The starting design is a 63-residue minibinder that lays two helices against a helical surface of bacterial phage shock protein A. Every structure and binding outcome here is a computer prediction, with no laboratory measurement behind it.

Target sequence: MGIMTRLLRLCKADVHGVMDQLEDKGLLLKQYLREMETSLEHKERQVAGLAERHGRLTRQIVRHGEEMDKLERDLVLALKKEKDDIARVLIRRRRTLETASRHLKEQADTISDEKSQLAETLGQQRLQYETLKAGADAYCRRHVDRLFDTDAVPSTGAAYADSPLDEEIELELLERKEALREGGIS

Starting binder: SDDSSEDLRILKRIAGVFGEWIALFKKPIKRRGGFDEDDKKDLDIFERMYKDLKKLIKEEEKK

Here is the predicted structure of the unmutated complex.
């Protein structure tokens, strides 16, 4: 039994065989890390959504400000020409925009605060995730190194099966490398 | 052996982070006035994983 065959067995998740408790924990750790990564990606999209909403509110506030400035100039002219009916319309429109703009500014401030708090928290969570991932990867590599130790060859024939997509891709990579070695100079 | 001690330390570090994440997930959801469907799914998944992980840690400590 070659070293690459034992390496492939270790990396291949198989629920049909008797599993080593150590290898079970390795697969479980990878599943936990996958769920953490998925959750981070979801929350990062929520932060990006808050940023987009804030941008839309900010642009709308700017447009309301420009319209209010125009209404003010027109109101001054209407008052100078003693056009009271027109002035009343302009006052009403400006007050409507003022009220809408205050509401939008309050919403934008709330969203900005929420986005900043979530982004800081997610930054901390991303670092925690990367640290755990590095530890899990090192754990997995140490297990592979023990299999290559000539003094301590595992005797179990147990196959482990659990099929997260990343692990399936990695197993295929190892299988393709082994086929190239066997097809090359022995 | 030393491998069992290292496994237990790793599991405990992950459990600590899961506890912190569960608390943080609950905080933003409450501020938005409720859970959307994805938030509820994430929280449920992590609470189940945390419970299972704590059971695993207790089993490892008996060894």

The binder's first helix sets Ile10, Ile14, Val17, Phe18 and Trp21 along a strip of the target that includes Leu29, Tyr32, Met36, Leu132 and Tyr139. Its second helix brings Phe46, Met49 and Leu53 against the target stretch from Tyr32 to Ser39. Each round makes one replacement in the binder and compares it with the parent, the best design up to that point.

## Round 1: position 24

What does Leu24→Asp do, late in the first helix? It is expected to help, and the variant becomes the parent. Leucine rests on the target's Thr121 and Gln125, whereas aspartate only grazes them, and the binder's Phe25 leaves target Lys43. Less packing hardly explains a gain, though a small charged group may suit these polar surroundings.

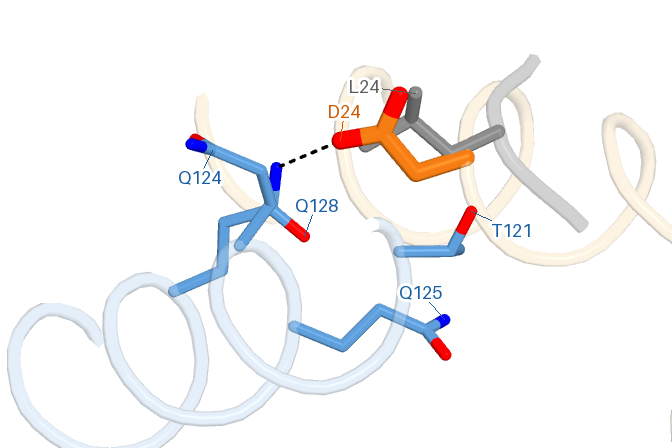
Leu24→Asp near target Thr121, Gln124, Gln125 and Gln128, with the old binder overlaid on the new pose, the old side chain gray, the new one orange and target residues blue. These views use one predicted model apiece and draw its polar contacts as dashes; a bond that most other predictions lack is treated as absent in the text.

## Round 2: position 46

How does the second helix take Phe46→Tyr? Predicted affinity is lower, so the parent stays. Phenylalanine lies against the target's Met36 and Ser39, but the tyrosine variant cannot be placed reliably. The added hydroxyl may lack room or a hydrogen-bond partner.

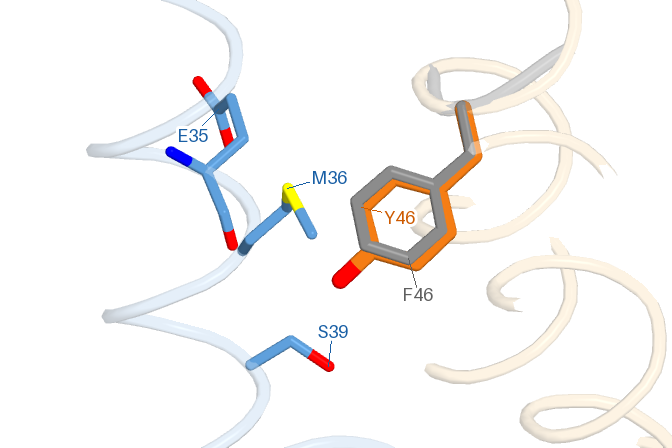
Phe46→Tyr beside target Glu35, Met36 and Ser39, with the variant overlaid on the parent's pose.

## Round 3: position 11

What comes of Leu11→Val in the first helix? It is predicted to impair binding and is dropped. Leucine has no consistent partner, while valine touches the target's Tyr139, and the binder's Lys63 moves away from the similarly charged target Lys25. Neither change explains the loss. Valine's branching near the backbone, which helices tolerate poorly, might.

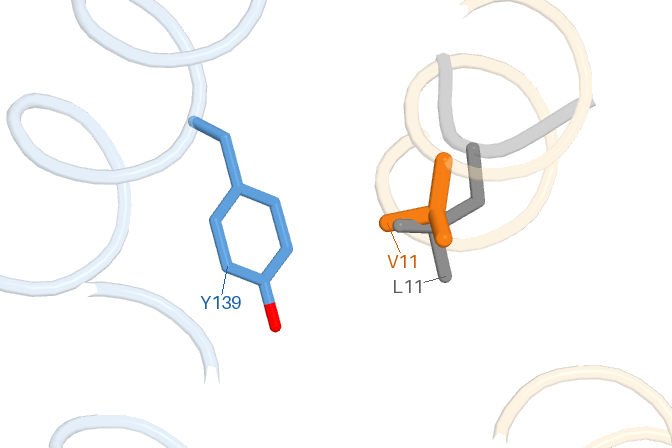
Leu11→Val with target Tyr139.

## Round 4: position 11

And Leu11→Tyr at the same spot? This variant is more likely to bind, by the model, and becomes the parent. The ring reaches the target's Leu29, plausibly covering nonpolar surface that leucine misses. The binder's Glu6 takes over from Asp7 in pairing with target Arg142, and Asp7 hydrogen-bonds to target Tyr139. The binder's Lys63 again leaves target Lys25, but it does so with valine too, so that alone is unlikely to be the reason.

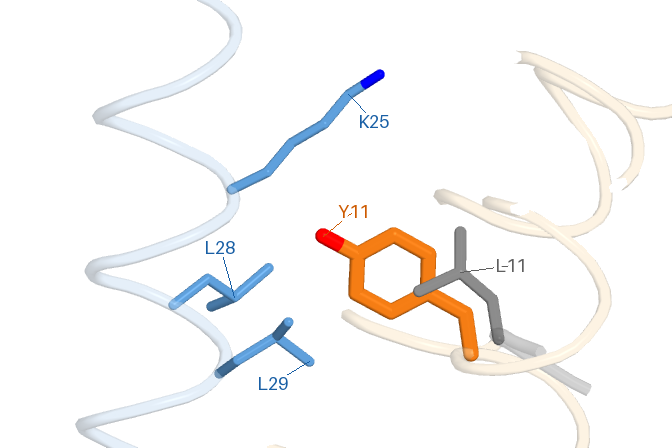
Leu11→Tyr near target Lys25, Leu28 and Leu29, with the old binder overlaid on the new pose.

## Round 5: position 14

How does Ile14→Phe fare, midway along the first helix? It is predicted to destabilize the complex greatly and is discarded. Phenylalanine keeps isoleucine's contacts with the target's Tyr32 and Leu132 and adds Leu29. However, the binder's Asp7 loses its links to target Lys25 and Tyr139, and the hydrogen bonds around target Gln128 rearrange. The larger side chain may be nudging the helix out of its seat.

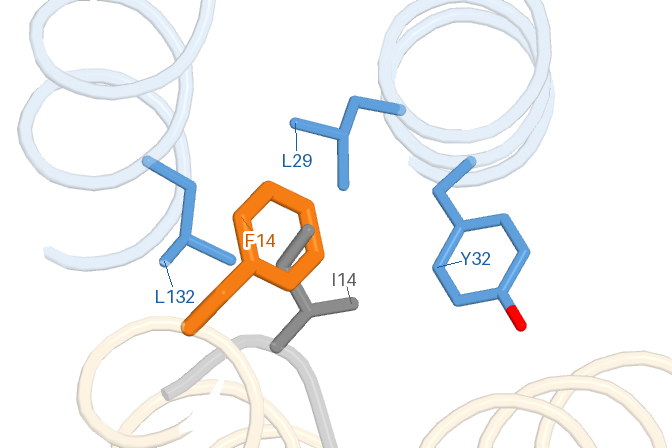
Ile14→Phe among target Leu29, Tyr32 and Leu132.

## Round 6: position 18

What follows from Phe18→Met, one turn further along? Predicted affinity is far lower, and the parent stands. Phenylalanine sits against the target's Tyr32 and Met36, while the methionine variant yields no trustworthy pose. Both side chains are nonpolar, which suggests that the flat, rigid shape of the ring matters.

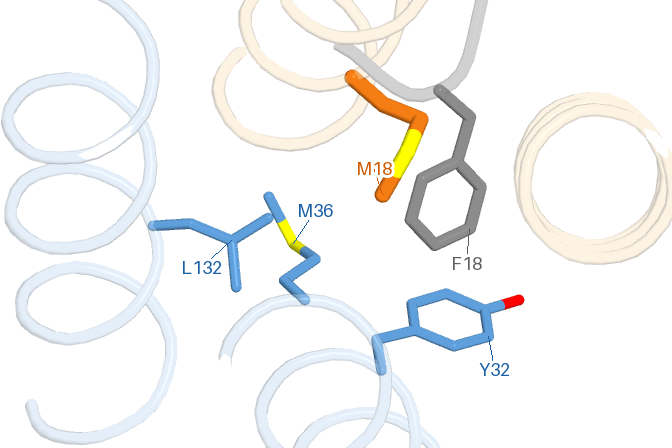
Phe18→Met near target Tyr32, Met36 and Leu132.

## Round 7: position 53

What is the effect of Leu53→Phe in the second helix? It is expected to hurt badly and is not kept. Leucine touches the target's Tyr32, and phenylalanine extends to Leu29 as well. The binder's Asp52 and Tyr11 gain hydrogen bonds, but its Asp7 lets go of target Lys25 and Tyr139. Crowding near target Leu29 is one possible cause.

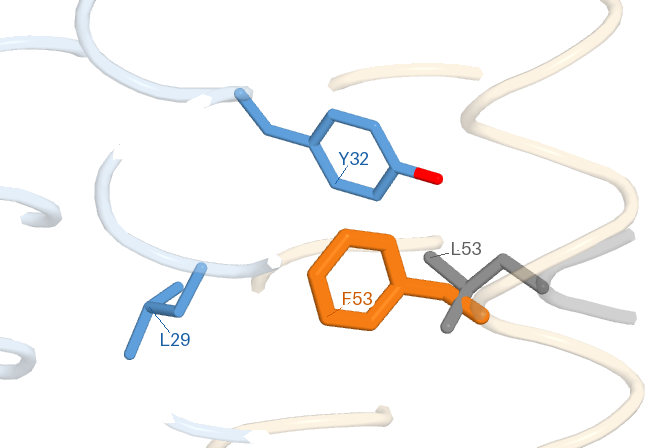
Leu53→Phe beside target Leu29 and Tyr32.

## Round 8: position 17

Does Val17→Thr matter, in the first helix? It is predicted to impair binding severely, so valine stays. Both residues contact the target's Gln128 and Leu132, leaving no lost partner to blame. Threonine has nearly the same shape but swaps a methyl for a hydroxyl, which is probably costly to bury against a leucine.

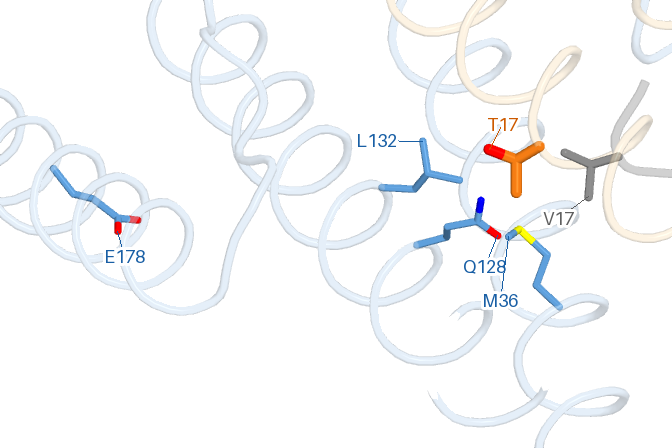
Val17→Thr with target Met36, Gln128, Leu132 and Glu178.

## Round 9: position 46

How does Phe46→Tyr do in a parent that now carries Tyr11? The variant is much less likely to bind, by the model, and is set aside. Phenylalanine here contacts the target's Glu35, Met36 and Ser39, and tyrosine again leaves the pose uncertain. The repeat suggests that the site itself disfavors the hydroxyl.

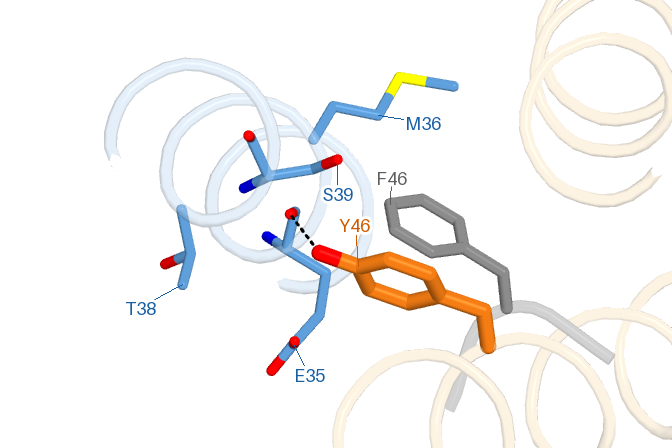
Phe46→Tyr near target Glu35, Met36, Thr38 and Ser39.

## Round 10: position 24

What happens with Asp24→Tyr? Predicted affinity is much lower, and aspartate remains. It only brushes the target's Lys43, Thr121 and Gln125, yet with tyrosine no dependable pose emerges. Since aspartate also outperforms leucine, this polar patch seems to prefer a small acid to a bulkier, uncharged group.

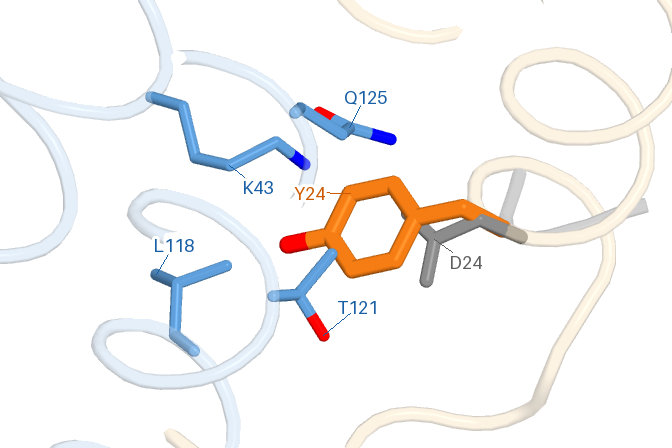
Asp24→Tyr near target Lys43, Leu118, Thr121 and Gln125, with the variant overlaid on the parent's pose.

## Round 11: position 10

Where does Ile10→Phe lead, early in the first helix? It is predicted to stabilize the complex, and the variant is the new parent. Isoleucine touches only the target's Tyr139, while phenylalanine also reaches Leu29, Leu132, Gly135 and Ala136. The small glycine and alanine plausibly leave room for a side chain that extends further out. Nearby, the binder's Asp7 switches its salt bridge from target Lys25 to Arg142, and Tyr11 replaces it in hydrogen-bonding to target Tyr139.

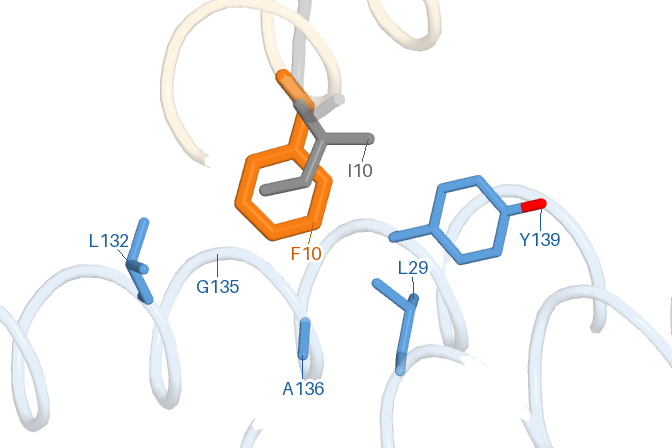
Ile10→Phe among target Leu29, Leu132, Gly135, Ala136 and Tyr139.

## Round 12: position 49

What about Met49→Phe in the second helix? It is expected to hurt greatly, leaving the parent in place. Methionine lies along the target's Tyr32 and Glu35. Phenylalanine keeps Tyr32, adding a backbone hydrogen bond to it, but trades Glu35 for Gln31. The whole binder shifts, and its Asp7 parts from target Tyr139 and His143. A rigid ring may be unable to follow the surface as methionine does.

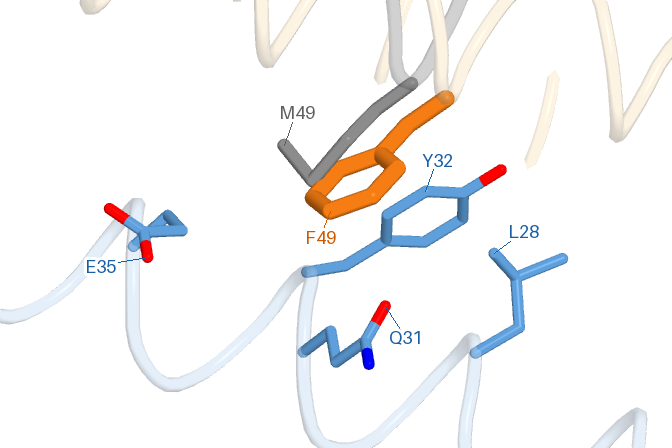
Met49→Phe near target Leu28, Gln31, Tyr32 and Glu35.

## Round 13: position 10

How does Phe10→Leu compare? Predicted affinity is about the same, and the parent keeps phenylalanine. Leucine retains the target's Gly135 and Tyr139 but gives up Leu29, Leu132 and Ala136, so the ring's wider reach appears dispensable. Unlike isoleucine, both residues touch target Gly135 and neither branches next to the backbone, and either feature could underlie the gain in round 11.

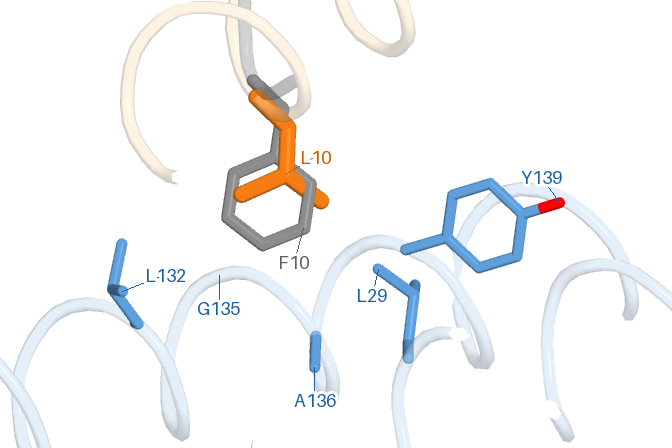
Phe10→Leu among target Leu29, Leu132, Gly135, Ala136 and Tyr139.

## Round 14: position 23

What does Ala23→Asp bring to the first helix? It is predicted to destabilize the complex sharply and is dropped. Neither residue holds a lasting contact with the target, although the binder's Phe10 slips off target Leu132 and Ala136. The effect is presumably indirect: aspartate supports a helix less well than alanine, and it adds negative charge beside the binder's Glu20 and Asp24.

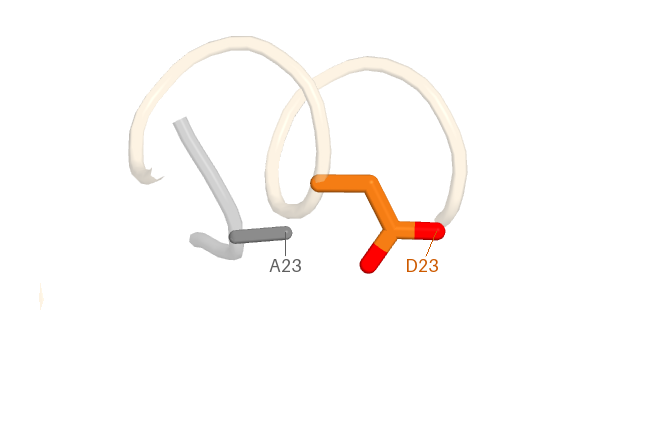
Ala23→Asp, with no target residue near enough to draw.

## Round 15: position 14

How does Ile14→Phe behave with the binder's Phe10 a turn away? It is predicted to impair binding, and isoleucine stays. The ring again adds the target's Leu29 to Tyr32 and Leu132, but the binder's Phe10 and Arg13 lose target Leu132, and its Phe18 loses target Tyr32. As in round 5, the extra bulk seems to come at its neighbors' expense.

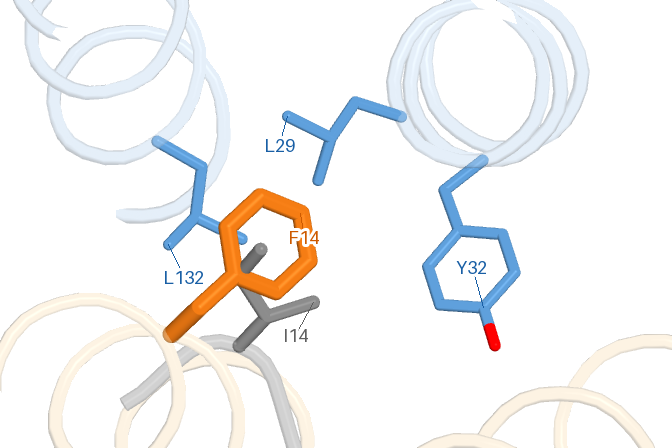
Ile14→Phe with target Leu29, Tyr32 and Leu132.

## Round 16: position 3

What changes with Asp3→Glu, near the start of the chain? The variant is about as likely to bind, by the model, so the parent is retained. Glutamate preserves the salt bridge to the target's Arg146 while giving up aspartate's contact with Arg142. Charge may count for more than length here.

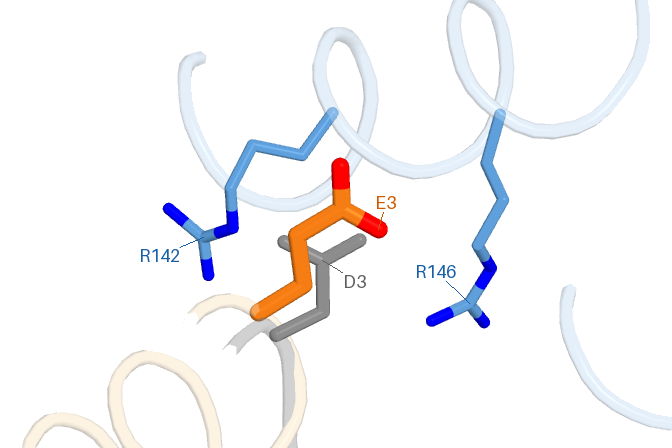
Asp3→Glu beside target Arg142 and Arg146.

## The resulting design

The best design overall comes from round 11 and carries Leu24→Asp, Leu11→Tyr and Ile10→Phe. Its predicted affinity is far higher than that of the start, and its interface is modelled with confidence. In this complex, the binder's Asp24 forms a salt bridge with target Lys43 and a hydrogen bond with target Gln125, while Tyr11 lies against target Lys25 and Tyr139.

Final binder: SDDSSEDLRFYKRIAGVFGEWIADFKKPIKRRGGFDEDDKKDLDIFERMYKDLKKLIKEEEKK

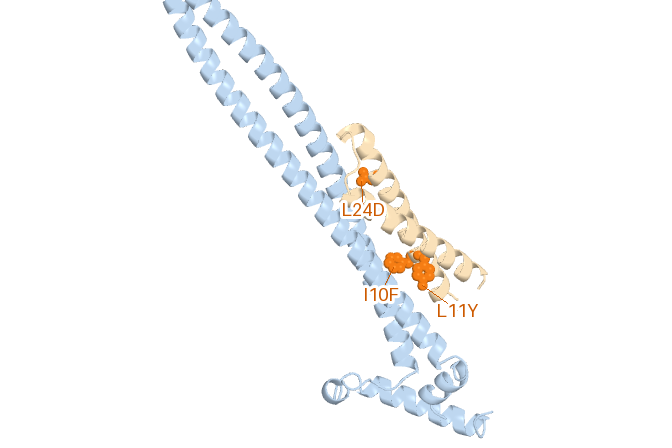
The whole final complex, with the target pale blue, the binder pale orange and the side chains that differ from the start as orange spheres.

## What this target wants

The predictions favor a closely fitted nonpolar core over the target's Leu29, Tyr32, Met36, Leu132 and Tyr139. On the binder's first helix, that means phenylalanine or leucine at 10, tyrosine at 11, isoleucine at 14, valine at 17 and phenylalanine at 18. The binder's Trp21 also contacts the target extensively, though it is never varied. On the second helix, they favor phenylalanine at 46, methionine at 49 and leucine at 53.

At the edges, acids suit the target's basic residues: aspartate at binder position 24 near target Lys43, and aspartate or glutamate at position 3 facing target Arg146.

The predictions disfavor rings at binder positions 14, 24, 49 and 53, added hydroxyls at 17 and 46, valine at 11, methionine at 18 and aspartate at 23. A side chain that touches more of this target is not necessarily a better one, especially if its neighbors lose their partners.